Mutating a nanobody against a YwgA family protein

The target was a YwgA family protein from Bacillota.

Target sequence: MLPDHAKIMALLEDTEEVIGRKKLQKIVYIGKKLNLPFQEKYTFRMYGPYSEELTLRLEELCGLGLITECKETKAGYYQYRYELSEDGASFLEKFPLDWPAERAKPVLQSLNNQSARFLELVSTMLYFDHLPNEAVETRVAELKKSQNYRPEEFKEGWEYIESLQNQ

Starting nanobody, numbered sequentially rather than by an antibody scheme: EVQLVESGGRLVRTGGSLRLSCAASGDIFDILYMGWFRQAPGKEREVVAEILPSSGSTWHADFVKGRFTISRDNAKNTVYLQMNSLKPEDTAVYYCAALVRESGGTSVLHWGQGTQVTVSS

Structure prediction before any mutation:
Amino acid sequence: MLPDHAKIMALLEDTEEVIGRKKLQKIVYIGKKLNLPFQEKYTFRMYGPYSEELTLRLEELCGLGLITECKETKAGYYQYRYELSEDGASFLEKFPLDWPAERAKPVLQSLNNQSARFLELVSTMLYFDHLPNEAVETRVAELKKSQNYRPEEFKEGWEYIESLQNQ
Amino acid sequence: EVQLVESGGRLVRTGGSLRLSCAASGDIFDILYMGWFRQAPGKEREVVAEILPSSGSTWHADFVKGRFTISRDNAKNTVYLQMNSLKPEDTAVYYCAALVRESGGTSVLHWGQGTQVTVSS
Repeated sequence: MLPDHAKIMALLEDTEEVIGRKKLQKIVYIGKKLNLPFQEKYTFRMYGPYSEELTLRLEELCGLGLITECKETKAGYYQYRYELSEDGASFLEKFPLDWPAERAKPVLQSLNNQSARFLELVSTMLYFDHLPNEAVETRVAELKKSQNYRPEEFKEGWEYIESLQNQ
Repeated sequence: EVQLVESGGRLVRTGGSLRLSCAASGDIFDILYMGWFRQAPGKEREVVAEILPSSGSTWHADFVKGRFTISRDNAKNTVYLQMNSLKPEDTAVYYCAALVRESGGTSVLHWGQGTQVTVSS
């Protein structure tokens, strides 16, 4: 149990902050697909990747005082900011964690710097990664038709996935 | 100054049972988490069992499932590990951990010094 909480805290240490509940879900999903040792189980629906286990774990981390979730009111919407707390940082210093920190940090920082649109594309491509690349693109285009992803965006997605795999 | 003191570790035969205890004392406003970890020689420390006092929820590692049980004495800030059907591979130093809310409002992870469990054939 608690080692999986510590991995989320390590993510927030590396990224400093993650803005958006859906973004955090996608970062953990993509990291898991790229063989970072996250244990959260995912379902993948019209709303993108979602893990009930991650949501519960985030609630538990907030209740323990190890991370903060700050609700921010913006013009026409709410957004949530996740950060590691001072107590969370102290916890990580004292907790034994088997975690590939040198590989994880650049991958997680890179993912956190991407747009929501691009992360949606990449996460959906990885969902279909059991198929040949051409078939992946066809399935993503059908599933996410309203996004109108262009061929150059798919090319960027493949190049990005390859770059993270070589990290 | 929070202190965790484990006790109950000893030599026991394969198939035997043992109960470990861990008592927390000192500047305790609230205990948010308690757990048992173990470390065999040359191995990394690993989680054995965990409890969240607020909900009473417990977790046990697969390698001890059905054999070990974590429990807590609500009145005494004490956690227990009941260890049944012991095997030689359970030989390790067992450590107690607690996340404690202290009177200054901080949450601090504390570790005990450990108690040796040795399971002989």

All structures and binding outcomes described here were predicted by computation, and none was measured.

We begin with Arg101Lys, in the nanobody's CDR3, which performed about the same in silico as the starting design. The arginine had only grazed the target's Gly63, Leu64 and Asp87. The lysine kept the positive charge but found no lasting partner, and the binder's Ser107 stopped resting against Asp87. Those light touches apparently mattered little, and the starting design remained the running best.

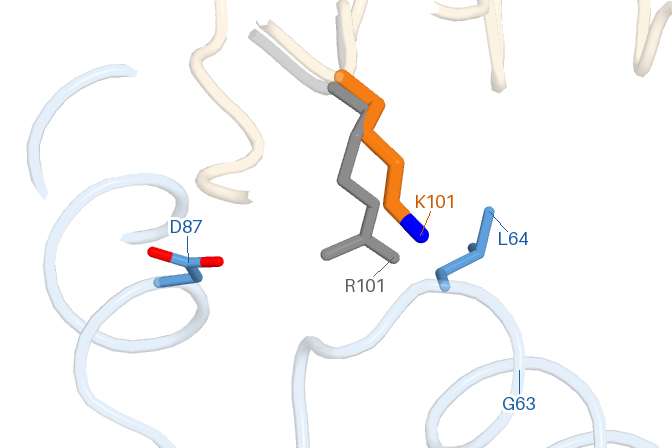
Arg101Lys is shown with the old side chain in gray, the new one in orange, and target Gly63, Leu64 and Asp87 in blue. In every panel, a dashed line is a polar contact in that particular model; the text goes by what most predictions agree on, which may be fewer bonds.

Leu32Thr + Trp59Val + Ser107Arg, one mutation in each CDR, underperformed the running best by a wide margin. Leu32 had leaned on the target's Leu64 and Trp59 on its Met1, while Ser107 had made a backbone hydrogen bond to its Asp87. The variant could not be placed reliably on the target. Shrinking two hydrophobic side chains may have been costly, but the three effects could not be separated.

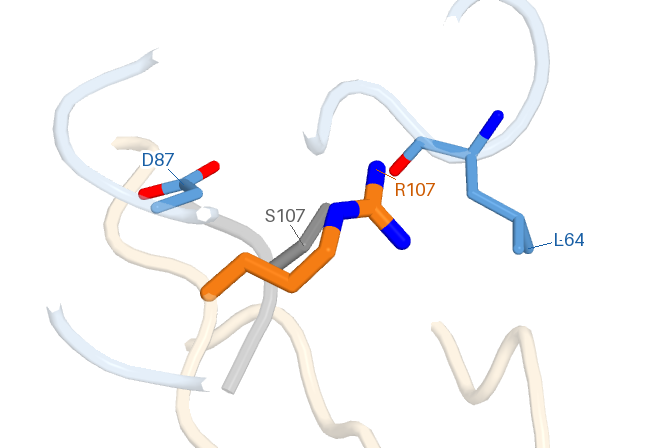
Ser107Arg is shown beside target Leu64 and Asp87.

Leu32Val + Thr106Asn + Ser107His, in CDR1 and CDR3, underperformed in silico. Val32 still met the target's Leu64, and Asn106, like the threonine, only brushed its Asp87. His107 kept the backbone bond to Asp87 and added a hydrogen bond to the Leu64 backbone, but it no longer lay against Asp87, and the nanobody shifted. An extra hydrogen bond was thus no guarantee of improvement.

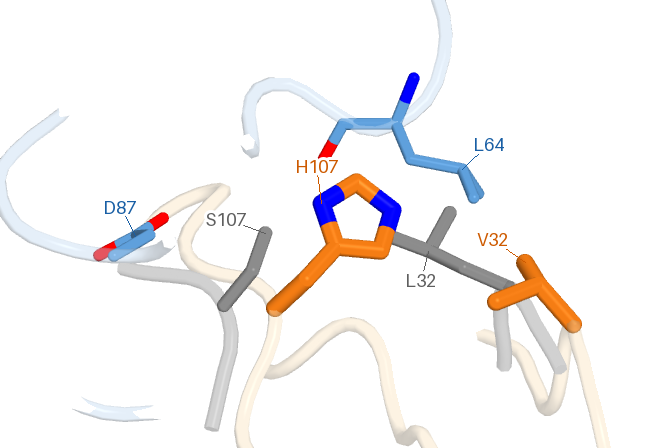
Ser107His and Leu32Val appear with target Leu64 and Asp87.

With Tyr33Val alone, in CDR1, the design fell far short of the running best. The tyrosine had covered the target's first two residues, Met1 and Leu2, and without it no dependable binding arrangement emerged. A short, branched valine probably could not replace the reach and broad face of the aromatic ring.

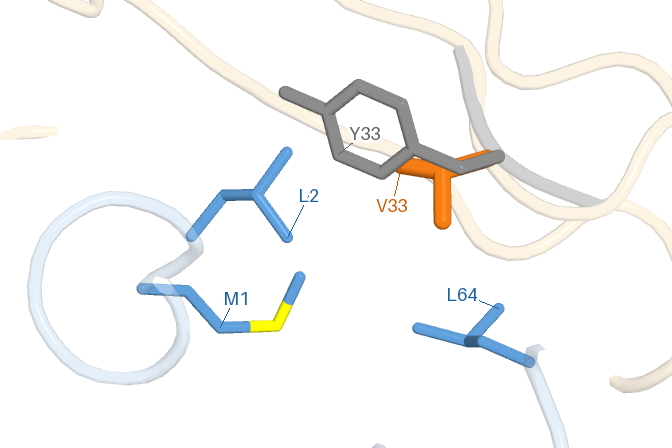
Tyr33Val is laid onto the earlier design's pose, near target Met1, Leu2 and Leu64.

Ser57Ile + Ser107Leu, in CDR2 and CDR3, underperformed heavily in silico. Ser57 had lacked a stable partner, whereas Ser107 had sat against the target's Asp87. Both small polar residues became larger and greasier, but the modelled complex was too uncertain to show what either did.

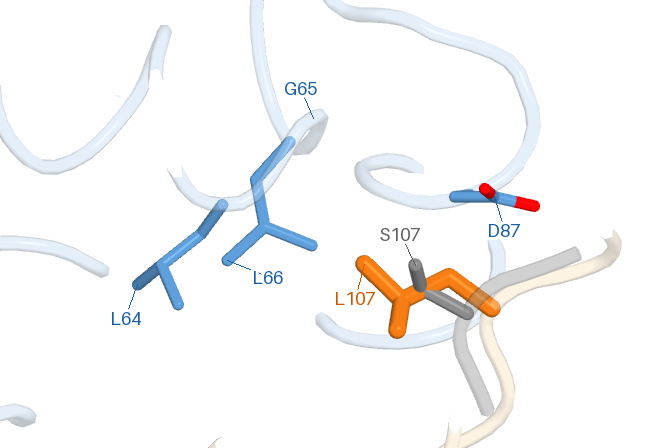
Ser107Leu is drawn with target Leu64, Gly65, Leu66 and Asp87.

Glu50Ile + Thr106Asn + Ser107Glu also underperformed by a large margin. Glu50, in CDR2, had hydrogen-bonded to the backbone of the target's Met1 and Leu2, which an isoleucine side chain cannot do. Glutamate at 107 would also have brought negative charge close to the target's Asp87. Either could have hurt, though there was no trustworthy structure to check.

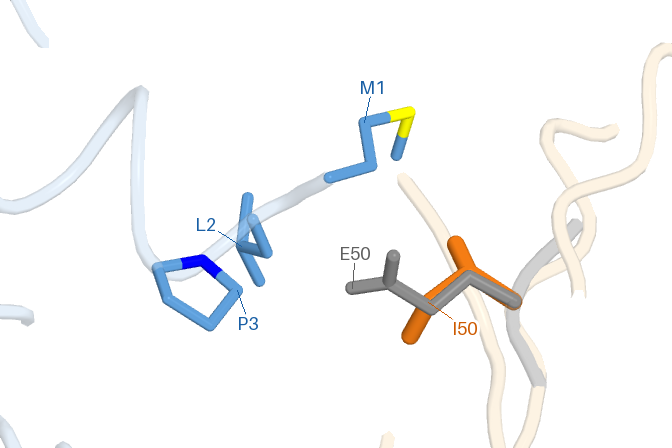
Glu50Ile is overlaid on the earlier design's pose, beside target Met1, Leu2 and Pro3.

For Glu50Met + Trp59Val + Ser107Lys, the computed result was far below the running best, and the nanobody's position was left unresolved. The two CDR2 mutations removed both the carboxylate that had held the target's N-terminal backbone and the ring that had rested on its Met1. Any attraction between Lys107 and the target's Asp87 was evidently not enough to rescue the combination.

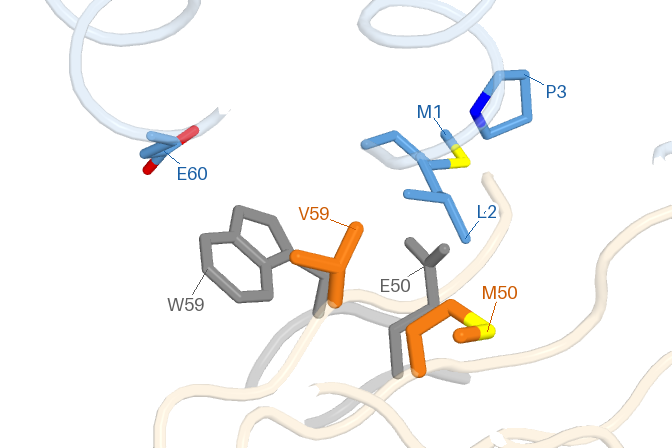
Glu50Met and Trp59Val are shown with target Met1, Leu2, Pro3 and Glu60.

Leu109Tyr, in CDR3, strongly underperformed in silico. The leucine had nestled against the target's Phe91, Lys94 and Phe95, while the variant had no convincing placement. That largely hydrophobic patch may have been too tight for a rigid ring tipped with a hydroxyl.

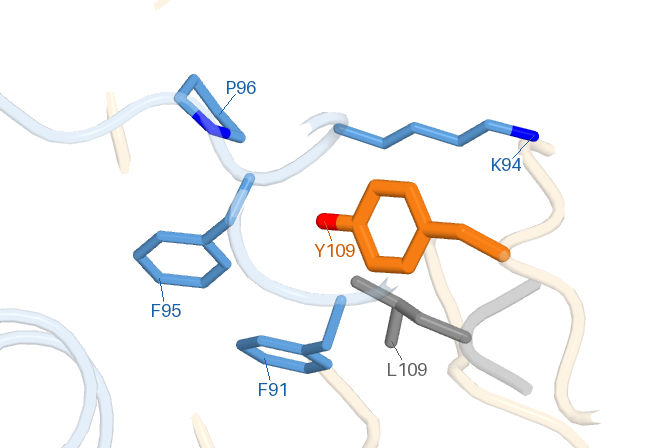
Leu109Tyr appears among target Phe91, Lys94, Phe95 and Pro96.

Ser57Arg, in CDR2, strongly outperformed the running best in silico. Where serine had made no lasting contact, arginine formed a salt bridge with Glu60 on a target helix. Its length and positive charge plausibly let it engage an acid beyond serine's reach. This variant became the running best.

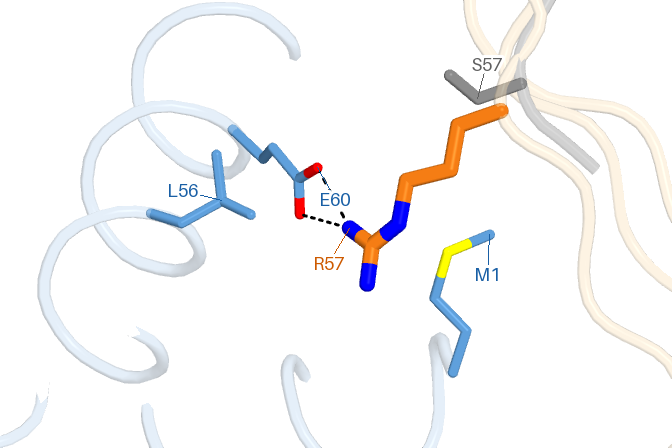
Ser57Arg is drawn with target Met1, Leu56 and Glu60.

On that background, Leu32His + Leu99Arg, in CDR1 and CDR3, underperformed severely. Both leucines had been in contact with the target's Leu64, and their replacements gave no credible model of the complex. Polar or charged groups probably suited that nonpolar spot poorly, although neither mutation was tested alone.

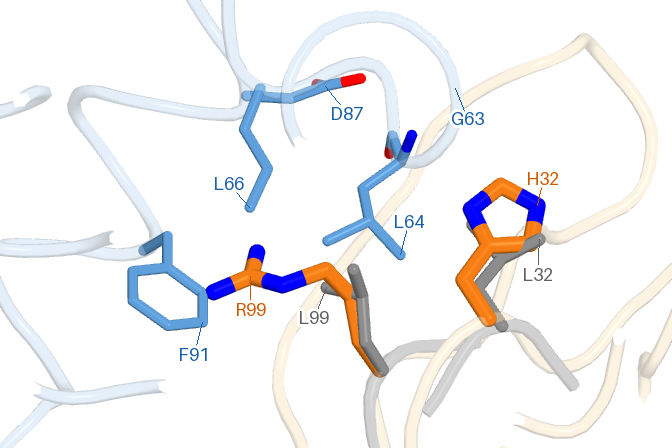
Leu99Arg and Leu32His are laid onto the earlier design's pose, near target Leu64, Leu66, Asp87 and Phe91.

Thr106Ser + Ser107Val, neighbors in CDR3, outperformed the running best in silico. Residue 106 still only skimmed the target's Asp87. Val107 kept the backbone hydrogen bond to Asp87, but gave up the serine's packing there and a bond it had by then made to the target's Leu64 backbone. The nanobody also shifted, and the contacts alone did not explain the gain. Both mutations were carried forward with Arg57.

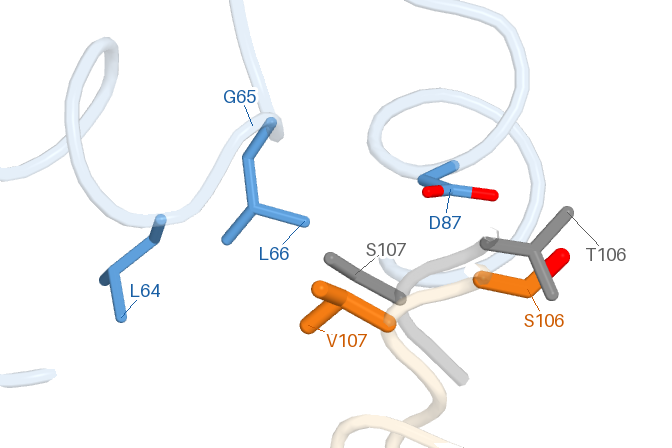
Ser107Val and Thr106Ser appear with target Leu64, Gly65, Leu66 and Asp87.

Asp30Ser + Pro53Val, in CDR1 and CDR2, greatly underperformed the new running best. Neither position engaged the target steadily, before or after. Yet the nanobody moved, Val107 lost its bond to the target's Asp87, and Leu109 and the framework's Trp111 both let go of the target's Lys94. The mutations may have acted indirectly, through loop shape.

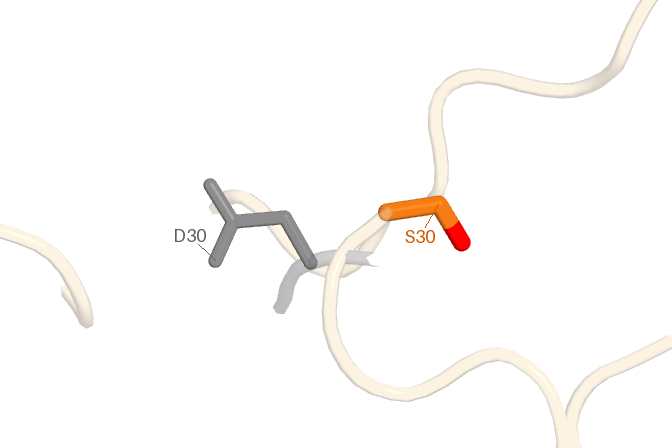
Asp30Ser is shown with the old binder laid onto the new pose and no target residue near enough to draw.

Leu52Val + Leu99Met + Leu109Tyr, in CDR2 and CDR3, trailed far behind in silico, and the nanobody sat differently on the target. Residue 52 moved from the target's Met1 to its Leu64, and residue 99 exchanged Leu64 for Phe95 while keeping Phe91. Tyr109 left the target's Phe91, Lys94 and Phe95 to hydrogen-bond with the Met1 backbone. This was consistent with the earlier poor showing of Leu109Tyr, though the other mutations may have contributed.

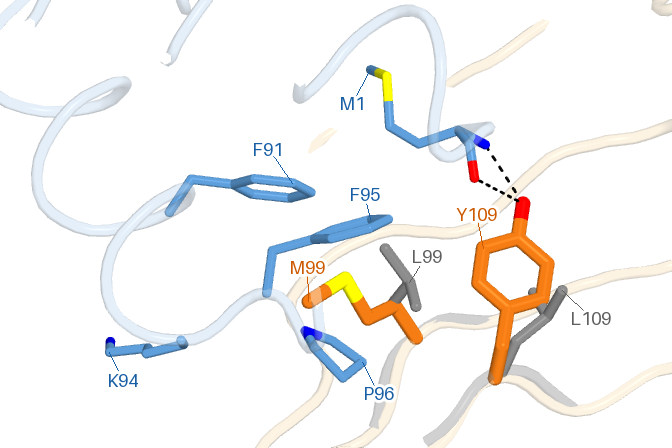
Leu99Met and Leu109Tyr are shown near target Met1, Phe91, Lys94 and Phe95, with the old binder laid onto the new pose.

Asp30Ser + Thr58Ile + Val108Gly, spanning all three CDRs, underperformed by a wide margin. Positions 30 and 58 had no persistent contacts in either design. Gly108 lost the valine's faint touch on the target's Lys94, while the binder's Trp59 regained contact with the target's Met1. Such small changes did not account for the drop, although glycine may have loosened CDR3 beside Leu109.

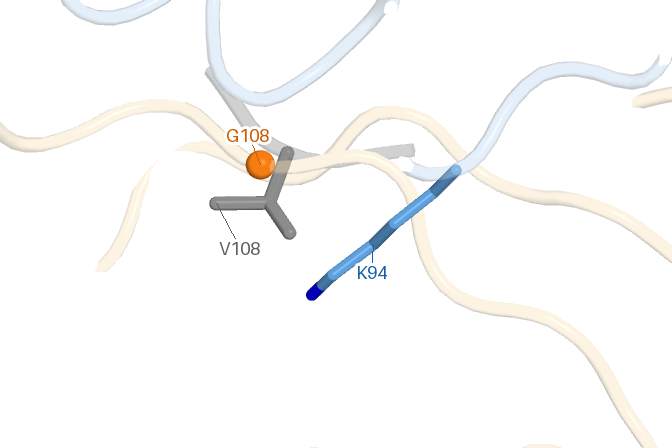
Val108Gly is drawn beside target Lys94.

Glu50Asp + Pro53Leu + Glu102Gly, in CDR2 and CDR3, outperformed the running best in silico. The shorter Asp50 preserved the hydrogen bonds to the backbone of the target's Met1 and Leu2, and positions 53 and 102 still had no regular partners. Nearby, the binder's Leu52 gained contact with target Glu60 and Leu64, and Arg57 with target Leu56. CDR2 seemed to settle more snugly, though no single mutation could take the credit. All three were kept.

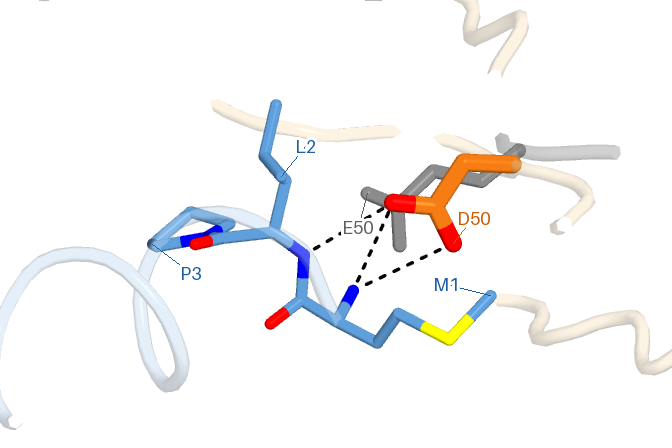
Glu50Asp appears with target Met1, Leu2 and Pro3.

Val107Leu, in CDR3, underperformed that design in silico. Leucine pressed against the target's Leu66 and Asp87 but lost the backbone hydrogen bond to Asp87. The binder's Leu99 also parted from target Leu64, and Leu109 and Trp111 from target Lys94. The longer side chain probably nudged the loop out of place, and valine was retained.

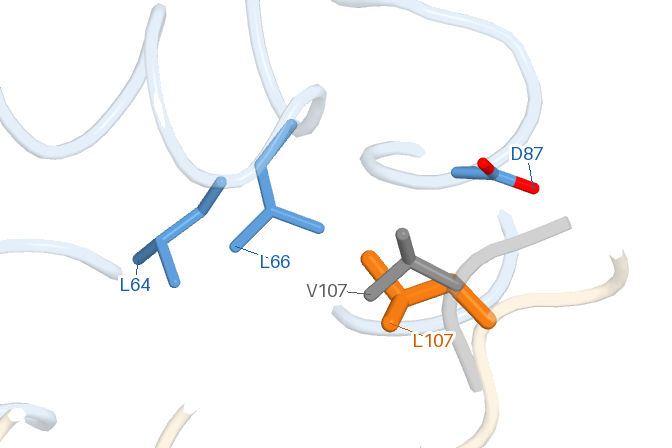
Val107Leu is shown with target Leu64, Leu66 and Asp87.

The best design overall therefore carried Glu50Asp + Pro53Leu + Ser57Arg + Glu102Gly + Thr106Ser + Ser107Val. It far outperformed the starting nanobody in silico, and its interface was predicted with confidence.

Final sequence: EVQLVESGGRLVRTGGSLRLSCAASGDIFDILYMGWFRQAPGKEREVVADILLSSGRTWHADFVKGRFTISRDNAKNTVYLQMNSLKPEDTAVYYCAALVRGSGGSVVLHWGQGTQVTVSS

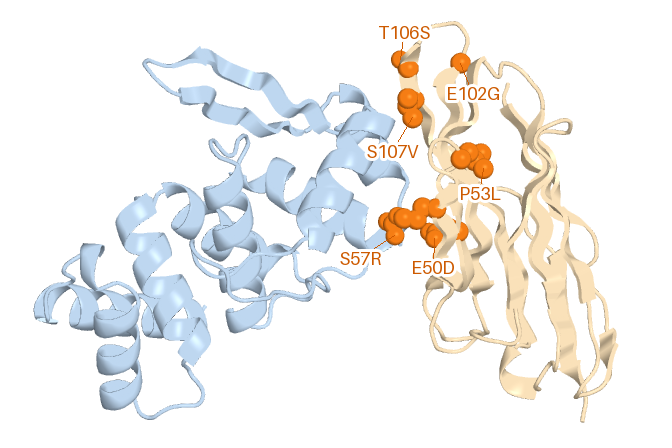
The whole final complex is shown with the target in pale blue, the binder in pale orange, and side chains that differ from the start as orange spheres.

So what did this target want from a binder? Most clearly, the predictions favored arginine at binder position 57, paired with the target's Glu60. At the target's N-terminus they favored an acid at 50 to hold the backbone and an aromatic ring at 33, with Leu52 and Trp59 against Met1. The binder's leucines at 32, 99 and 109 covered the hydrophobic surface formed by target Leu64, Phe91 and Phe95, supported by framework Phe37 and Trp111. Position 107 did best with a compact residue, serine or valine, whose backbone could bond to target Asp87.

The predictions argued against shrinking Tyr33, putting tyrosine at 109 or lengthening Val107 to leucine. Less directly, because the mutations came in groups, they discouraged removing the acid at 50, making 32 or 99 polar, and replacing Asp30 with serine, even though that residue made no lasting contact with the target.